# Mutating an antibody against a DUF6233 protein

Our target was the DUF6233 domain-containing protein from Streptomyces niveus: MPRDPRIRLEQLRFLYNIQLHHLRQTEHWIRVAEERVAEADSLKPPPPPQWGYSHARGDKPPTVHTWDCGMSGPKKPLTRDQALRALTVDQIPPCVYCTPDRDLGVLE

We began with this antibody Fv, numbered sequentially along VH and VL: VH: EVQLVESGGGLVQPGRSLRLSCAASGFNIEDSTYHWARQVPGKGLEWVSGINFDDIWKEYADSVKGRFAMSRDNAKNSLYLEMNSLRTEDTALYYCAKRGGIGPGGRQYIEEVWGQGTTVTVSS VL: DIQMTQSPSSLSASVGDRVTITCRASQSIKNYLSWYQQKPGKAPKLLINSTSNLQSGVPPWFSGSGSGTDFTLTISSLQPEDFATYYCQQSYMFPRTFGQGTKVEIK

Backbone model:
């Protein structure tokens, strides 16, 4: 065992520098992998809309639907947050056929 | 503190145009639905127009459709009402109002904030 | 457009009185009816949303009821601060429409 404490300190500092170099190399590989994941994710198609808004027409009120509603006619796509705000804050009626308020957990 | 301040009212001749502004402070206009309403002196309230926070819908009273245009500028934190082809019957105090909820309970907490109004007078 | 008709147009009452204001829609608006209070020189204030839901800070002596076409605002014990004009508004159809208002005055 080395009895000179200076030699032990120098050995520990050398080991630290080697470990730091490996850490930096691993950080580089993580960055490259993150870039590849981001690139792969950018190639995924956007998810289909889940909700829709139909404008008032004639005597029909403006209405929120599920996107796949067969009774809606033409509709604008809504995100979940937009559908919730339409039903609650904007007081847009839910469709009685597709019941988006049930699916969103908006119960009166 | 959440406030709305209307401006841009004044006296104009029939057929001319005005642009009303509604400046928001204490909150970001992106988060709420907005309406313009007006009140003729000695008469009741009339809903004029509305726009939801993502412009999913933008609607007008029949009396102003085709002449008025509501818009917002998120960068200036402001709403606008472009009023064209003004008529004497458009004379009123014009209010800007915010409709937004507090908390997750839906209609349990509907916060409405109204401005003080700006007067528009359309007269020869 | 949906027409909203309020009755009465005005009334006189004393502090402590029970006051009832009615609002009739020209077609069904389900429960999509709000009540507003307006004091002179001030903007309207939302009291009740969706027929019967009292808003935050609204005194408990206000209540709303009704459905379809016939709606009622009740002030169970009128207070000095309640002398104002009251409006109903439907939010079922665009354009939104107000009633003509009911002025509540001190007797």
């Amino acid at each position: 065992m080395p009895r000179d404490p200076r030699i032990r300190l120098e050995q520990l500092r050398f080991l630290y520098n080697i470990q730091l170099h490996h850490l930096r190399q691993t950080e580089h590989w993580i960055r490259v992998a993150e870039e590849r994941v981001a690139e792969a994710d950018s190639l995924k198609p956007p998810p289909p809309p889940q909700w829709g808004y139909s404008h008032a027409r004639g005597d029909k009120p403006p209405t929120v639907h599920t996107w796949d509603c067969g009774m809606s006619g033409p509709k604008k796509p809504l995100t979940r947050d937009q559908a919730l705000r339409a039903l609650t804050v904007d007081q847009i009626p839910p469709c009685v056929y597709c019941t988006p308020d049930r699916d969103l957990g908006v119960l009166e | 503190e959440v406030q709305l301040v209307e401006s841009g009212g004044g006296l104009v001749q029939p057929g001319r145009s005005l642009r009303l502004s509604c400046a928001a402070s204490g909150f970001n206009i992106e988060d709420s639905t907005y309406h313009w309403a007006r009140q003729v002196p000695g008469k009741g309230l009339e809903w004029v127009s509305g726009i939801n926070f993502d412009d999913i819908w933008k609607e007008y009273a029949d009396s102003v459709k085709g002449r008025f245009a509501m818009s917002r500028d998120n960068a200036k934190n402001s709403l606008y009402l472009e009023m064209n082809s003004l008529r004497t019957e458009d004379t009123a105090l014009y209010y800007c109002a915010k409709r937004g909820g507090i908390g997750p309970g839906g209609r349990q907490y509907i916060e409405e904030v109204w401005g003080q109004g700006t007067t528009v007078t359309v007269s020869s | 457009d949906i027409q909203m008709t309020q009755s009465p147009s005005s009334l006189s009452a004393s502090v402590g009185d029970r006051v009832t204001i009615t609002c009739r829609a020209s077609q069904s608006i389900k429960n999509y009816l709000s009540w507003y209070q307006q004091k002179p020189g001030k903007a309207p204030k939302l009291l009740i949303n969706s027929t019967s839901n009292l808003q935050s800070g609204v005194p408990p002596w206000f209540s709303g009821s009704g459905s379809g076409t016939d709606f009622t605002l009740t002030i169970s014990s009128l207070q000095p601060e309640d002398f104002a004009t009251y409006y109903c508004q439907q939010s079922y159809m665009f354009p939104r429409t107000f009633g003509q208002g009911t002025k509540v005055e001190i007797k």

Every structure and binding effect here came from computational prediction, not from the bench.

## Step 1: VH F to H at position 53, I to S at 56, I to V at 110

VH F53 rested against target Q82 and R85, VH I56 against target Y53, L78 and Q82, and VH I110 grazed target T88 and V89. Predicted binding was far weaker, so we kept the starting design. No reliable pose emerged, but losing hydrophobic surface probably hurt.

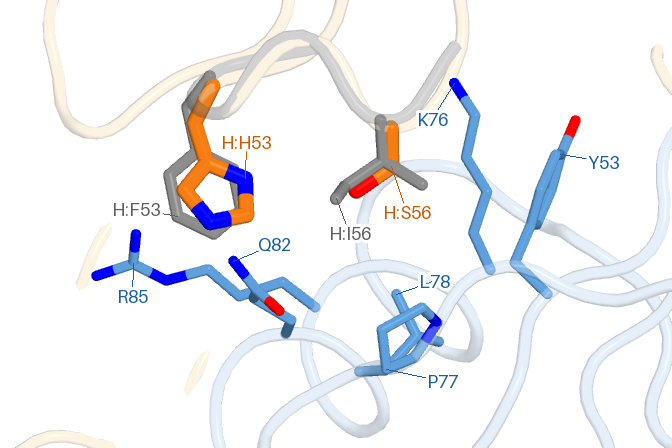
VH positions 53 and 56 on the earlier pose near target Y53, L78 and Q82, with old side chains gray, new ones orange and target residues blue. Here and below, any dashes link polar atoms that lie close in one sampled model; a bond that most other predictions lack is treated as absent in the text.

## Step 2: VH G to L at position 103, Y to F at 109

Neither original residue touched the target consistently. Predicted binding was essentially unchanged, and we kept neither mutation. The replacements found no lasting partners either, which likely explained the indifference.

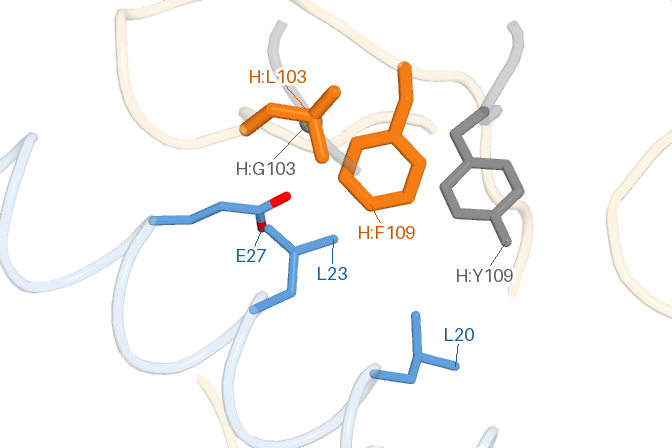
Mutations at VH 103 and 109, with target L20, L23 and E27.

## Step 3: VH D to K at position 31, E to L at 59; VL N to R at 49

VH D31 brushed target R85, VH E59 brushed target Y53 and H55, and VL N49 hydrogen-bonded to target Q91. A large predicted loss ruled this set out. VH K31 engaged target R85 and VL R49 bonded to target Q91 and the V89 backbone, but VH R99 lost its bond to that backbone. Perhaps the arginines competed.

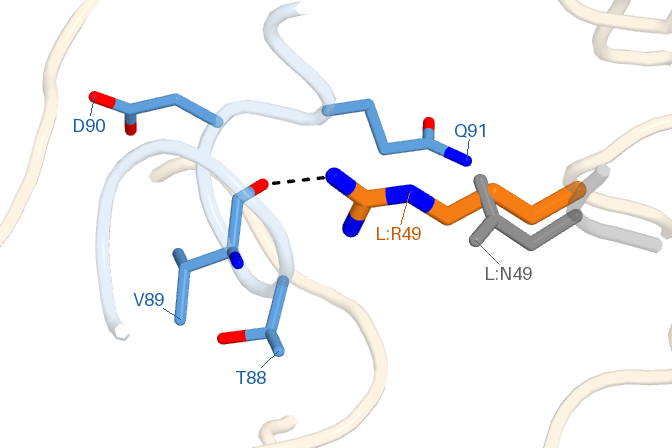
The mutation at VL 49, with target V89, D90 and Q91.

## Step 4: VH T to R at position 33; VL S to H at 91, M to Q at 93

VH T33 hydrogen-bonded to target D90 and VL S91 to target Q91, while VL M93 lay along target D59 to P61. Predicted binding became much weaker, leaving the start as the running best. Without a trustworthy pose, crowding by the larger residues was only a guess.

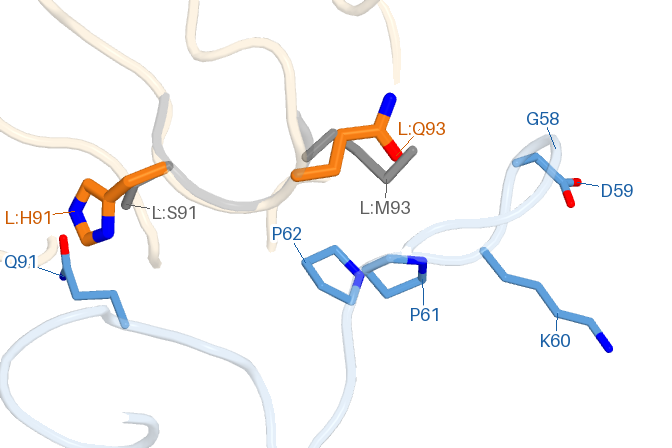
Mutations at VL 91 and 93 on the earlier pose, with target K60, P61 and Q91.

## Step 5: VH G to S at position 100, Q to R at 108

VH G100 skimmed target V89, and VH Q108 had no regular partner. Predicted binding was stronger, giving a new running best. Neither replacement added a contact, but the pose shifted and VH I110 settled against target V89, so the benefit may have been indirect.

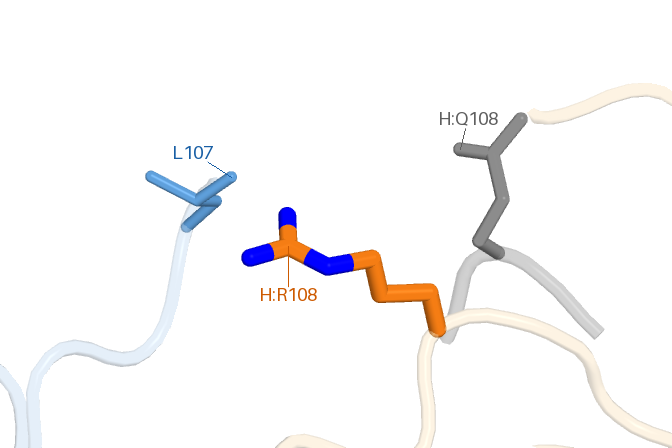
The mutation at VH 108, with target L107.

## Step 6: VH F to H at position 53; VL S to T at 34, R to P at 96

VH F53 leaned on target R85, VL S34 grazed target Q91, and VL R96 hydrogen-bonded to the target D90 backbone. We discarded these after a large predicted loss. The pose was uncertain, though proline could not have donated that hydrogen bond and might have distorted the loop.

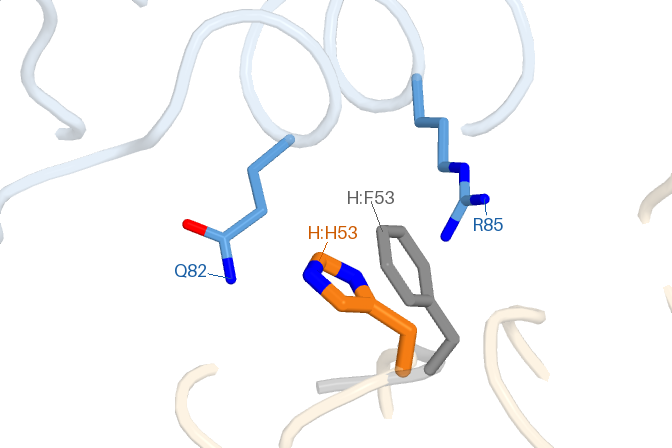
The mutation at VH 53 on the earlier pose, with target Q82 and R85.

## Step 7: VH F to Y at position 27, D to E at 54; VL F to M at 94

VH F27 had no stable contact, VH D54 hydrogen-bonded to target Q82, and VL F94 covered target P62 and I92. Predicted binding was far weaker, and the running best stood. VH Y27 reached target R24 and VH E54 retained the bond, but VL M94 missed target I92. Possibly spanning both hydrophobic residues took a ring.

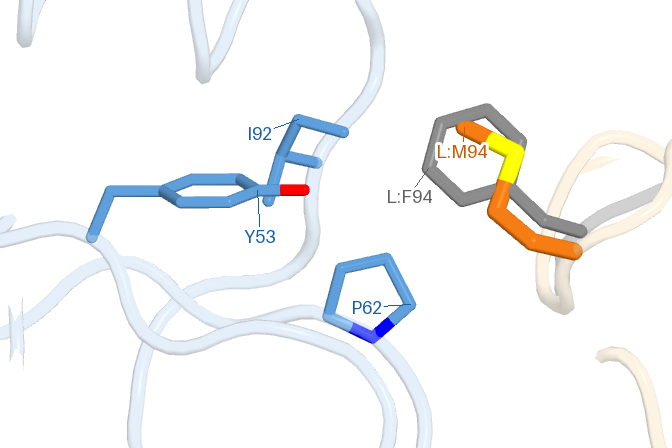
The mutation at VL 94, with target Y53, P62 and I92.

## Step 8: VH E to W at position 30, I to W at 56, W to T at 57

VH E30 lacked a steady partner. VH I56 nestled among target Y53, K76, L78 and Q82, while VH W57 touched target Y53 and hydrogen-bonded to target D90. The predicted loss was large, so nothing carried forward. In a shifted pose, VH W56 retained only target K76, and VH T57 only target Y53. Moving the bulk one position along apparently spoiled the fit.

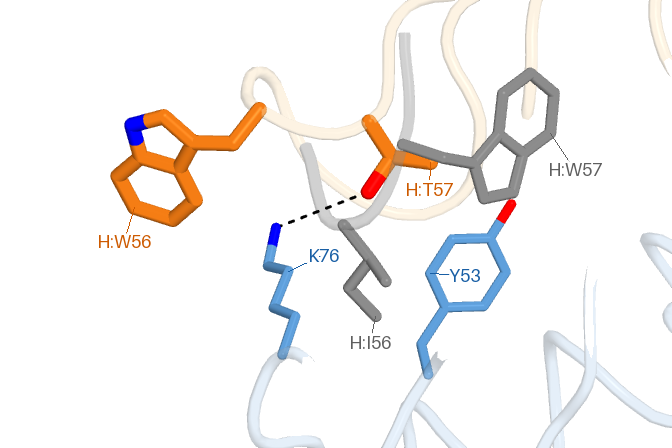
Mutations at VH 56 and 57, with target Y53 and K76.

## Step 9: VH D to G at position 54; VL N to F at 53, S to T at 91

VH D54 hydrogen-bonded to target Q82 and VL S91 to target Q91; VL N53 had no consistent contact. A predicted gain made this the running best. VL T91 preserved its bond, and the other replacements only grazed the target. Elsewhere, VH N52 bonded to target D90 and VH R107 met target V106. Glycine may have relaxed its loop, though no mutation was isolated.

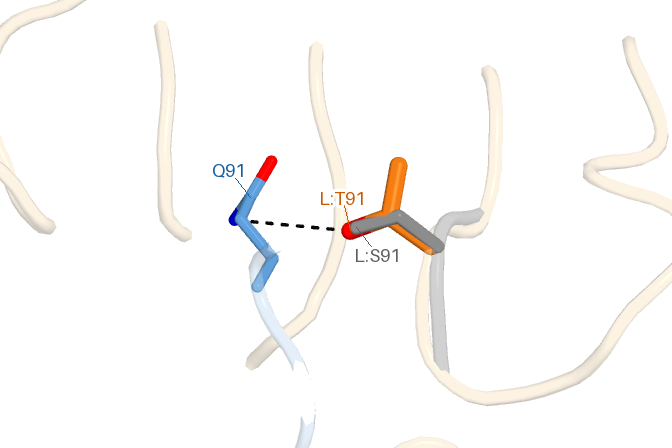
The mutation at VL 91, with target Q91.

## Step 10: VH F to W at position 53, I to Q at 56

VH F53 sat against target Q82 and R85, and VH I56 against target Y53, L78 and Q82. Predicted binding weakened, and we dropped both. VH W53 kept its partners, but VH Q56 lost target Y53 and Q82, suggesting that this patch preferred a branched hydrophobic residue.

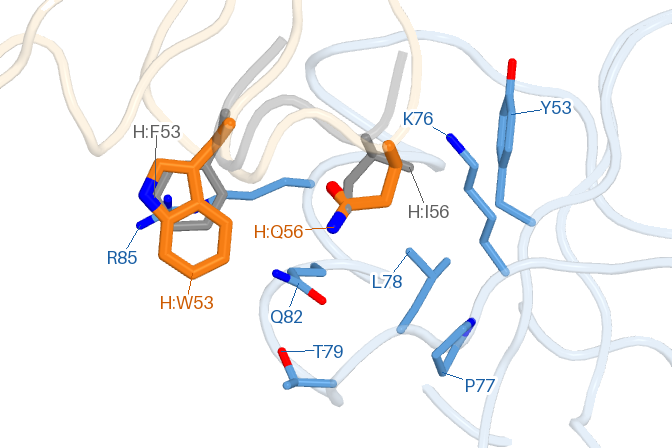
Mutations at VH 53 and 56, with target Y53, L78, Q82 and R85.

## Step 11: VH G to D at position 54, P to V at 104, R to L at 108

VH G54 skimmed target Q82, VH P104 skimmed target L107, and VH R108 by now bonded to the target E108 backbone. The result was a predicted loss, so none stayed. VH D54 regained its bond, but VH N52 lost its bond to target D90, and VH L108 lay against target T88 instead of E108. Those polar losses plausibly outweighed the recovery.

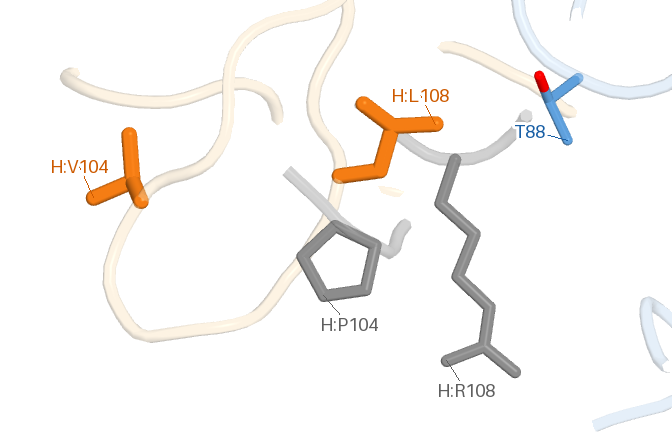
Mutations at VH 104 and 108, with target T88.

## Step 12: VH E to V at position 59; VL Y to R at 32

VH E59 lightly touched target Y53 and H55, while VL Y32 lay across target Q91 and P93. Weaker predicted binding left the running best in place. VL R32 bonded to the target Q91 backbone but abandoned P93, which probably suited an aromatic face better.

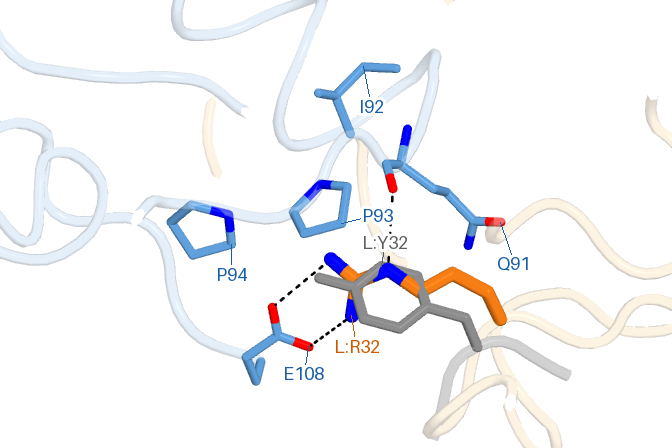
The mutation at VL 32, with target Q91 and P93.

## Step 13: VH G to M at position 54, R to N at 107

VH G54 grazed target Q82. VH R107 touched target L87, T88 and V106 and formed salt bridges with target D101 and E108. This pair brought a predicted loss and was set aside. VH N107 bonded to the target L107 backbone, but being short and neutral it made neither bridge, the likeliest cost.

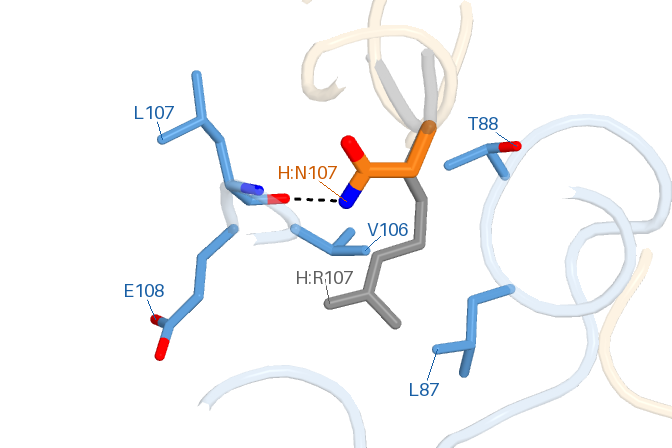
The mutation at VH 107, with target T88, V106, L107 and E108.

## Step 14: VH G to R at position 101, G to K at 105, G to R at 106

These glycines only brushed target V89, L107 and T88, respectively. Predicted binding grew stronger, and all three mutations joined the running best. VH R101 formed a salt bridge with target D81, VH K105 paired backbones with target L107, and VH R106 made only glancing contacts. Together they apparently outweighed the nearby like charges of target R80 and R85.

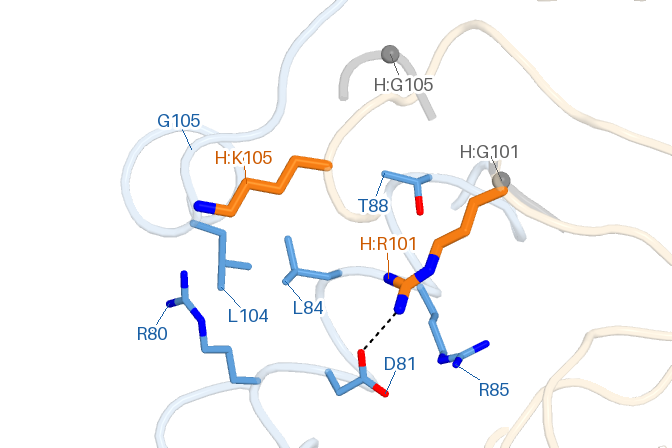
Mutations at VH 101 and 105, with target R80, D81 and R85.

## Step 15: VH T to V at position 33, R to K at 101

VH T33 hydrogen-bonded to target D90, while VH R101 bridged to target D81 and rested on R85. Predicted binding was weaker, so neither was kept. VH V33 touched target V89 and D90 but had no hydroxyl to bond with. VH K101 lost the bridge yet stayed near target R85, perhaps leaving repulsion uncompensated.

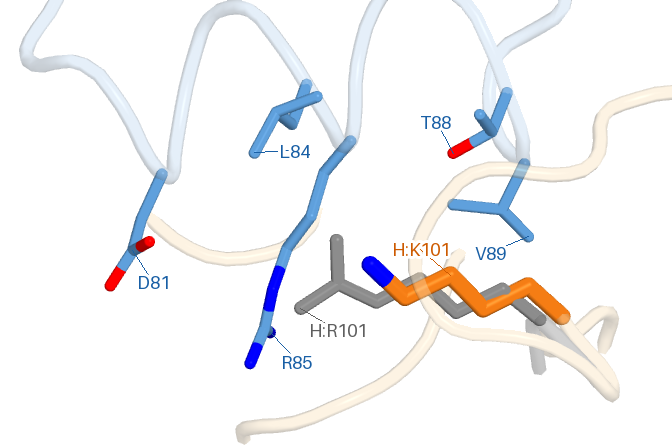
The mutation at VH 101, with target D81 and R85.

## What the predictions favored

The overall best combined steps 5, 9 and 14, with far stronger predicted binding than the start: VH: EVQLVESGGGLVQPGRSLRLSCAASGFNIEDSTYHWARQVPGKGLEWVSGINFGDIWKEYADSVKGRFAMSRDNAKNSLYLEMNSLRTEDTALYYCAKRSRIGPKRRRYIEEVWGQGTTVTVSS VL: DIQMTQSPSSLSASVGDRVTITCRASQSIKNYLSWYQQKPGKAPKLLINSTSFLQSGVPPWFSGSGSGTDFTLTISSLQPEDFATYYCQQTYMFPRTFGQGTKVEIK

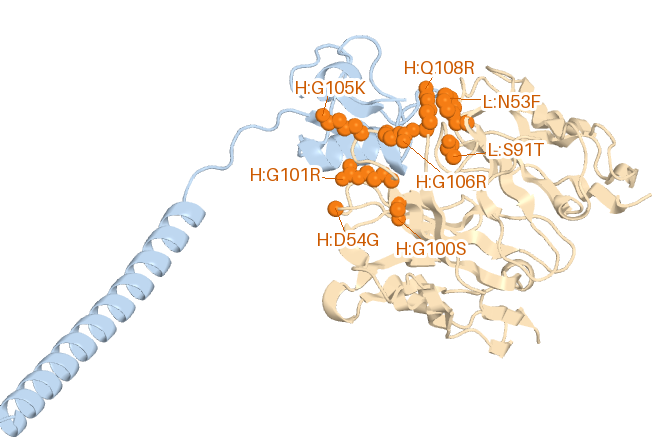
The final complex, with the target pale blue, the binder pale orange and mutated side chains as orange spheres.

So what did this target want? Around target V89, D90 and Q91, the predictions favored hydrogen-bond donors: VH T33, N52, W57 and R99, and VL N49 and R96. Beside them they favored fitted hydrophobic residues, with branched VH I56 on target Y53 and L78, and rings at VH 53 and 57 and VL 32 and 94. Arginines at VH 101, 107 and 108 reached the target acids D81, D101 and E108, and the best design had glycine at VH 54.

Because mutations came in groups, individual roles remained inferences. Still, the predictions argued against polar or oversized residues at VH 56, removing those rings or arginines, and crowding the donors around target D90 and Q91 with extra positive charge.